# A minibinder against an Oceanimonas tRNA-uridine aminocarboxypropyltransferase

The starting design is a 63-residue minibinder with a long opening loop and three helices, and it has no reliably predicted position on its target. The target is tRNA-uridine aminocarboxypropyltransferase from Oceanimonas, possibly just one domain of it. All structures and binding changes here are computed predictions, not observations.

Target sequence: MSRATCSRCRLPERTCLCAETRPQPCPLPVIVLQHPLEARHAKSTVPLLQLALPTLQRVVAEHMAPPAPLPRGRWWLLYPGDEAVDIDTSPPGRLDIGGLVVLDGTWRKTRRLRHLNPWLNSLPALSFSQAPAGRYAIRKGPGGHALSTLESLTHVLGRISPAFDPAPLHHLLACRVAQFHPDD

Starting design: QNSGSFPYLDGESRKELFEKAGYTDEAILKEIVKAFEKYLDEKKIVVPTESQFIKFVKKKLKQ

Co-folded model of the target and the binder:
């Protein structure tokens, strides 16, 4: 081990974000299925989500068993697609959303996760249309506006639960982005 | 670079879909991708889908 890491946030101690974290309860069960290669990526926002939402479950694997049935509502897959219901134009109370499964990774890696876990394709799919463009995107890309997993999930949680406070997550992301761009 | 992001239909994925639809001309692909980005901006589409891109490609190349 060439550098000391924080035991809580798992970032190097010099970039630790625990002091910037304001944890809150996740308003419903959330599972993030993350490809093992994505888990090694320094720019992954899933560790920030785990810090801010302690009840969020992170699964780092290529294969995952279907989650247990929820006591209320259904599992929904947060994933773009033609058949995805748009949370911004559909009242969330009519969607019977009891929990979310989120795939973290590039387009190709998430397609592979769906191929390896066919039960994901049986879940109703949820997406969104009115989130702000990715202001804090860590990556370069067309237009520079692709959303992080943190930004996407934060938006959807706010639509599902009006009491959910997005500000601590946005703050944590801004702090992390600043670590990659210190002269900004 | 899309690591750590919500699934976004990026340039490499658009190339894959373009080729899957039976087209191989990279100069045409570049022009279509440029036009598609403009279309997304005009329609305020934040999260483009594979079907949206494929339909856009087919519409442009029919003409």
């Amino acid at each position: 081990m060439s550098r000391a890491t924080c035991s809580r946030c798992r970032l190097p101690e010099r970039t630790c974000l625990c002091a910037e974290t304001r944890p809150q309860p996740c308003p419903l069960p959330v599972i993030v299925l993350q490809h093992p290669l994505e888990a090694r990526h320094a720019k992954s926002t899933v560790p920030l989500l785990q810090l801010a939402l302690p009840t969020l479950q992170r699964v780092v694997a290529e294969h995952m068993a279907p989650p247990a049935p929820l006591p209320r509502g259904r599992w929904w897959l947060l994933y773009p697609g033609d058949e995805a219901v748009d949370i911004d134009t559909s009242p969330p109370g009519r969607l019977d959303i009891g929990g979310l499964v989120v795939l973290d990774g590039t387009w190709r890696k998430t397609r592979r996760l769906r191929h390896l876990n066919p039960w994901l394709n049986s879940l109703p799919a949820l997406s969104f249309s009115q989130a702000p463009a990715g202001r804090y995107a860590i990556r370069k890309g067309p237009g520079g506006h692709a959303l992080s997993t943190l930004e996407s999930l934060t938006h959807v949680l706010g639509r599902i639960s009006p009491a959910f406070d997005p500000a601590p997550l946005h703050h944590l992301l801004a702090c992390r982005v600043a670590q990659f761009h210190p002269d900004d | 670079q899309n690591s750590g992001s919500f699934p976004y239909l990026d340039g490499e994925s658009r190339k894959e879909l373009f080729e899957k639809a039976g087209y191989t001309d990279e100069a045409i692909l570049k022009e279509i991708v440029k036009a598609f980005e403009k279309y997304l901006d005009e329609k305020k589409i934040v999260v483009p889908t594979e079907s949206q891109f494929i339909k856009f490609v087919k519409k442009k190349l029919k003409q």

Each trial modifies the running best, initially the starting design, and is compared with it.

## 1. T to D at position 49

Replacing T with D at position 49, in the loop before the binder's third helix, reduces predicted binding. The replacement adds a negative charge, but neither version has a dependable pose, so no contact can explain the loss. T49 stays.

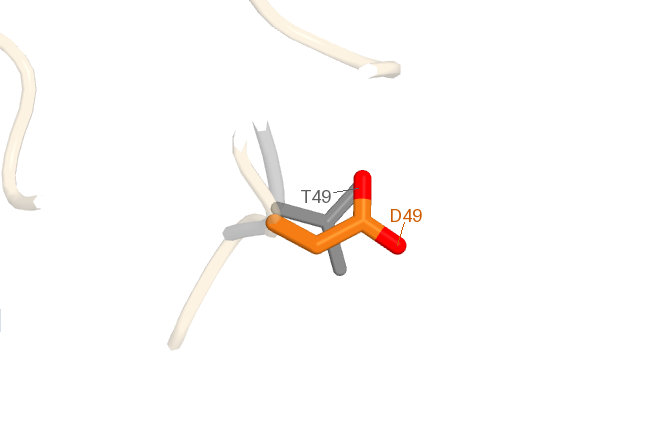
T to D at position 49 with the old binder laid onto the new pose, the old side chain gray and the new one orange; target residues, blue in these close-ups, are too distant to draw. Here and below, any dashes link polar atoms that lie close in one sampled model; the discussion ignores those that don't recur across predictions.

## 2. L to A at position 9

With L changed to A at position 9, in the opening loop, the binder is predicted to bind more weakly. Alanine offers much less nonpolar surface, though both poses are too uncertain to show whether that matters. The replacement is dropped.

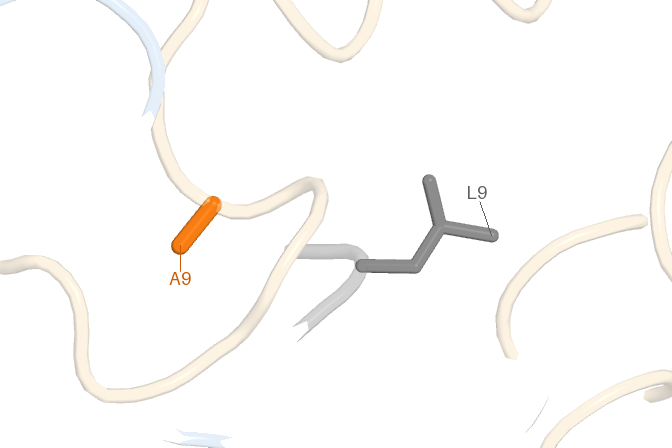
L to A at position 9, with the old binder laid onto the new pose and no target residue near enough to draw.

## 3. S to K at position 5

S to K at position 5 reduces predicted binding. A long, positive side chain replaces a small polar one in the opening loop. The binder's placement remains unresolved, leaving the cause unknown, and S5 is retained.

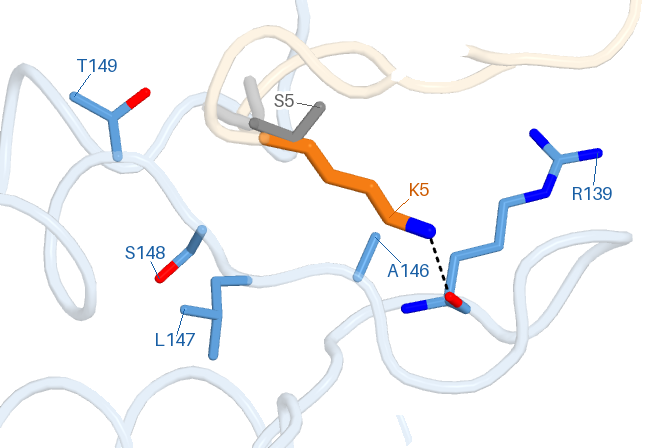
S to K at position 5, with target R139, A146, L147, S148 and T149.

## 4. V to M at position 47

Predicted binding is essentially unchanged by V to M at position 47, in the loop before the third helix. Both side chains are nonpolar, and neither gives a trustworthy pose. The starting design remains the running best.

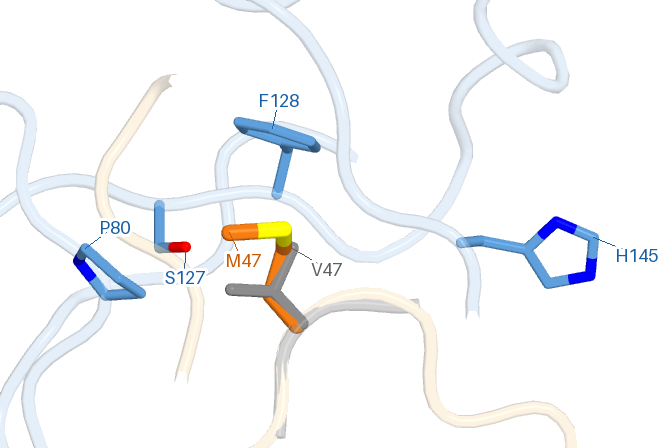
V to M at position 47, with target P80, S127, F128 and H145.

## 5. P to Y at position 7

P to Y at position 7, in the opening loop, leaves predicted binding about the same. The variant does have a defined pose, with the tyrosine against target Y79, P80 and W107. These ring-bearing residues are plausible partners for an aromatic side chain, but the contacts bring no clear advantage, and P7 stays.

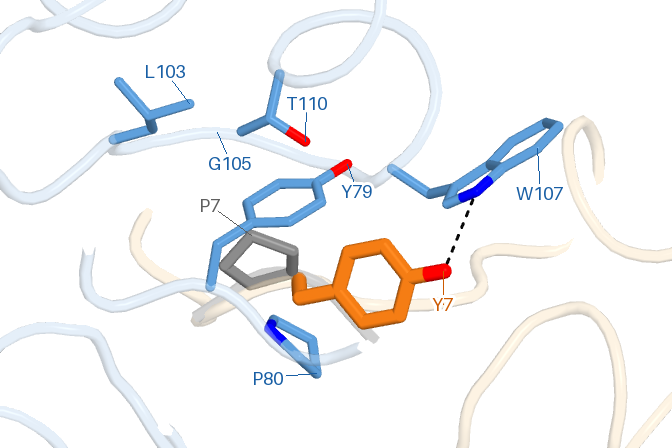
P to Y at position 7, with target Y79, P80, L103, G105, W107 and T110.

## 6. Q to W at position 1 and E to I at position 50

Together, Q to W at position 1 and E to I at position 50 reduce predicted binding. They make the binder's amino terminus and third helix more hydrophobic. With no reliable pose before or after, the loss cannot be traced to either, and both are discarded.

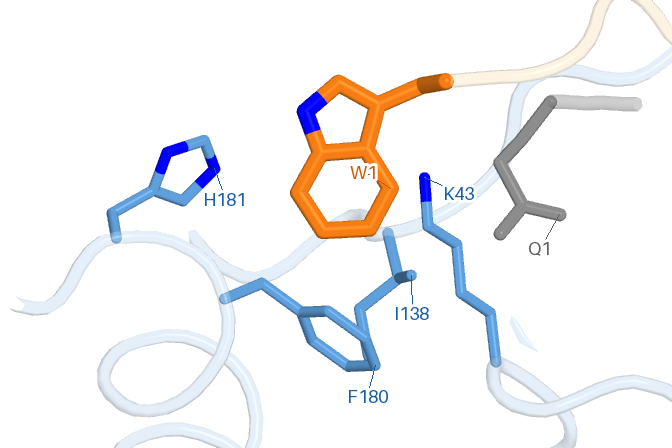
Q to W at position 1, with the old binder laid onto the new pose and target K43, I138, F180 and H181 drawn.

## 7. E to L at position 37

After E to L at position 37, in the second helix, the binder is predicted to bind more tightly. It now has a defined pose, in which L37 rests against target G144. Glycine leaves the target's loop backbone exposed, and an uncharged side chain may lie there more easily than a carboxylate that prefers water. This becomes the running best.

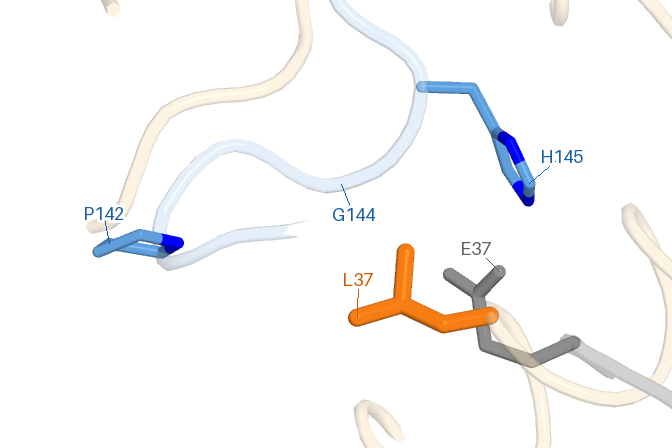
E to L at position 37, with target P142, G144 and H145.

## 8. R to N at position 14

R to N at position 14, in the first helix, sharply reduces predicted binding. The arginine donates a hydrogen bond to the backbone of target G143, whereas the asparagine variant has no dependable pose. The shorter side chain may be unable to reach the target. R14 stays.

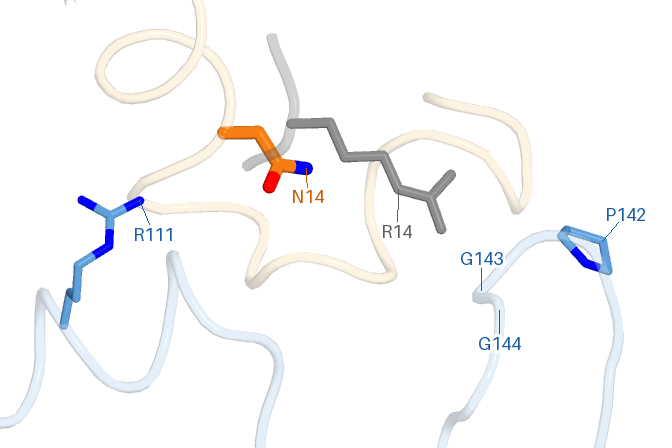
R to N at position 14, with the variant laid onto the earlier design's pose and target R111, P142, G143 and G144 drawn.

## 9. D to L at position 41 and S to D at position 51

Combining D to L at position 41 with S to D at position 51 leaves predicted binding roughly unchanged. In the second helix, D41 touches target K140 and forms a salt bridge with it, while L41 lies against target R139 instead. In the third helix, S51 hydrogen-bonds to target D82, while D51 puts a like charge beside it. The new packing might offset these electrostatic costs, but the effects cannot be separated. Neither replacement is kept.

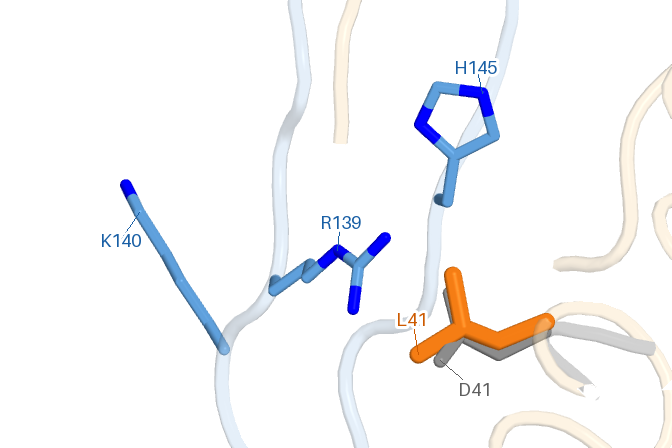
D to L at position 41, with target R139, K140 and H145.

## 10. L to M at position 9

Predicted binding improves with L to M at position 9. Both residues reach from the opening loop to target W107, and flexible methionine may fit its flat indole ring better. Binder P7 also gains contact with W107, although binder S5 loses a backbone hydrogen bond with target G105. M9 joins L37 in the running best.

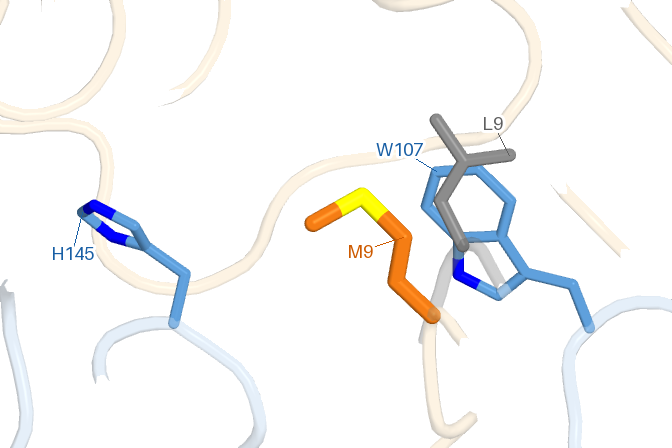
L to M at position 9, with target W107 and H145.

## 11. Y to H at position 8

The variant with Y to H at position 8 is predicted to bind more weakly. Both loop residues form backbone hydrogen bonds with target G105 and W107 and sit against T106 and A146, and histidine adds a side-chain bond to the G105 backbone. Binder S5 gains backbone bonds to target D104 and G105, while binder P7 trades contact with W107 for L103. The contacts offer no clear explanation, but show that extra hydrogen bonds need not improve a prediction. Y8 stays.

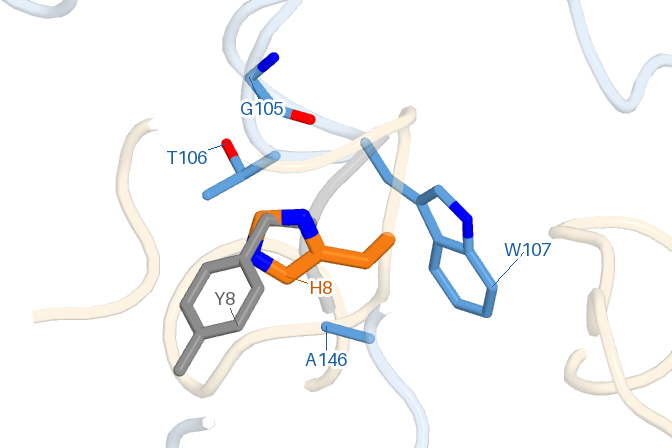
Y to H at position 8, with target G105, T106, W107 and A146.

## 12. G to I at position 4

G to I at position 4, in the opening loop, reduces predicted binding. Glycine only brushes the target around K43, T45 and L147 to T149, whereas isoleucine presses against S44. Binder Y8 gains contact with target G105, and binder E16 forms a salt bridge with R108. However, P7 loses target W107 and Y8 loses A146, suggesting that the branched side chain disturbs the loop's fit. G4 is retained.

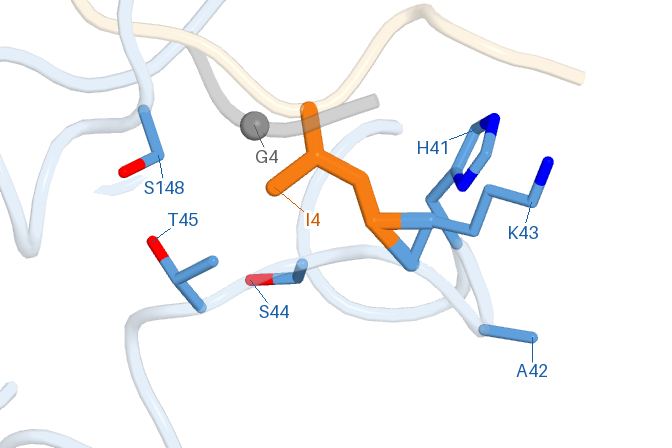
G to I at position 4, with target H41, A42, K43, S44, T45 and S148.

## 13. S to G at position 5 and Y to H at position 8

Pairing S to G at position 5 with Y to H at position 8 improves predicted binding. S5 only grazes the target, but the G5 backbone hydrogen-bonds to target D104, G105 and T149. H8 keeps the tyrosine's contacts with T106 and A146 and its backbone bond with W107, and now bonds to G105 through its side chain in place of its backbone. Binder P7 again moves from target W107 to L103.

Histidine alone reduces predicted binding on this same background in trial 11, so glycine makes the difference, at least alongside H8. It may let the loop bend closer to the target. Both replacements are carried forward.

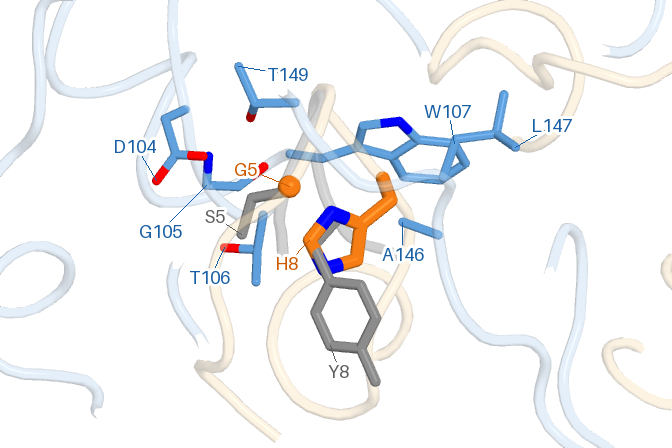
Y to H at position 8 and S to G at position 5, with target D104, G105, T106, W107, A146, L147 and T149.

## 14. R to F at position 14 and T to S at position 49

With R to F at position 14 and T to S at position 49, the binder is predicted to bind more tightly. R14 by now makes only marginal contact with target G143, while F14 sets its ring against W107. In the loop before the third helix, S49 keeps the threonine's contact with target P80 but not with G81.

The pose also shifts. Binder F6 gains packing against target V102 and T149, and P7 gains a backbone hydrogen bond to W107. Binder G4 loses its bond to target E38, and G5 loses those to D104 and G105. Better nonpolar packing may outweigh these losses, though neither replacement can be credited alone. Both enter the running best.

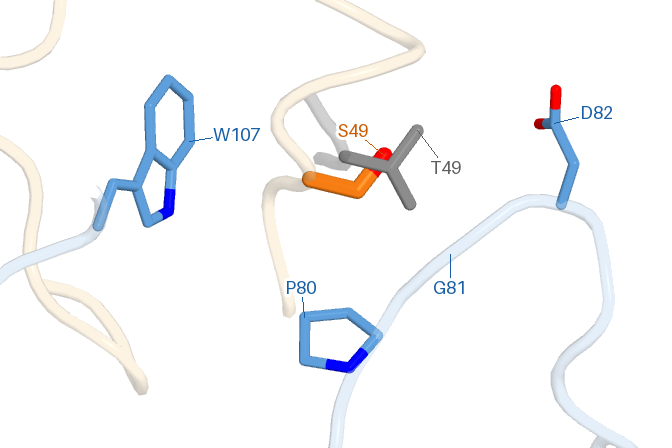
T to S at position 49, with target P80, G81, D82 and W107.

## 15. G to I at position 4 and K to L at position 20

Predicted binding is greatly reduced by G to I at position 4 together with K to L at position 20. Beforehand, G4 skims target G143 and A146, and K20, in the first helix, sits near the like charge of target R111. Leucine removes that charge, yet the variant has no reliable pose. Trial 12 makes the isoleucine a suspect, but the pair's effects are not separated here. Both are dropped.

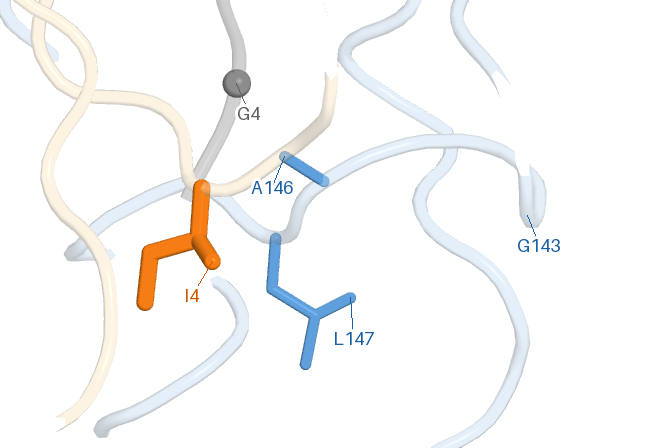
G to I at position 4, with target G143, A146 and L147.

## The best design and what the target favors

The best design comes from trial 14 and carries G5, H8, M9, F14, L37 and S49. It is predicted to bind much more tightly than the starting design, with a confidently modelled interface.

Final design: QNSGGFPHMDGESFKELFEKAGYTDEAILKEIVKAFLKYLDEKKIVVPSESQFIKFVKKKLKQ

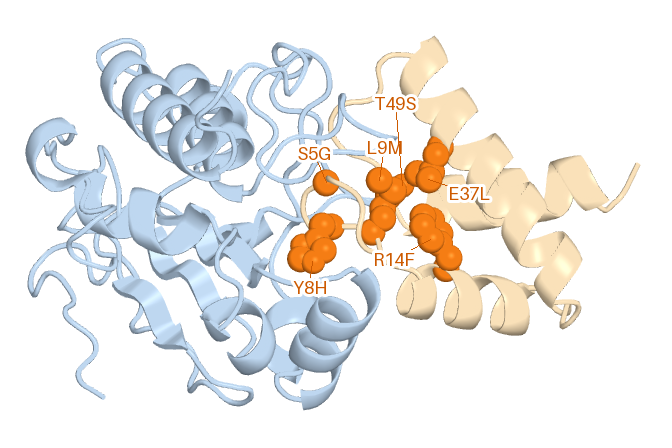
The whole final complex, with the target pale blue, the binder pale orange and side chains that differ from the start as orange spheres.

The predictions favor surrounding target W107 with nonpolar and aromatic side chains, here binder P7, M9, F14, L17, F36 and F53. Binder F6 provides another hydrophobic anchor against target L78, V102, T149 and S152. L37 covers target P142, while V46 and V47 meet F128. Backbone hydrogen bonds hold the loops in place, from binder F6 and V46 to target L147 and from H8 to G105 and W107. H8 also bonds to target E38.

Around this core, the modelled interface pairs complementary polar groups. Acidic binder E16 and E50 meet target R111, S51 and K55 meet target D82, and D41 bonds to the backbone of target G143 and G144.

The predictions favor glycine at binder positions 4 and 5, and methionine at 9. They argue against isoleucine at 4, lysine at 5, alanine at 9, asparagine at 14, aspartate at 49, and histidine at 8 without glycine at 5, although several of these losses have no structural explanation.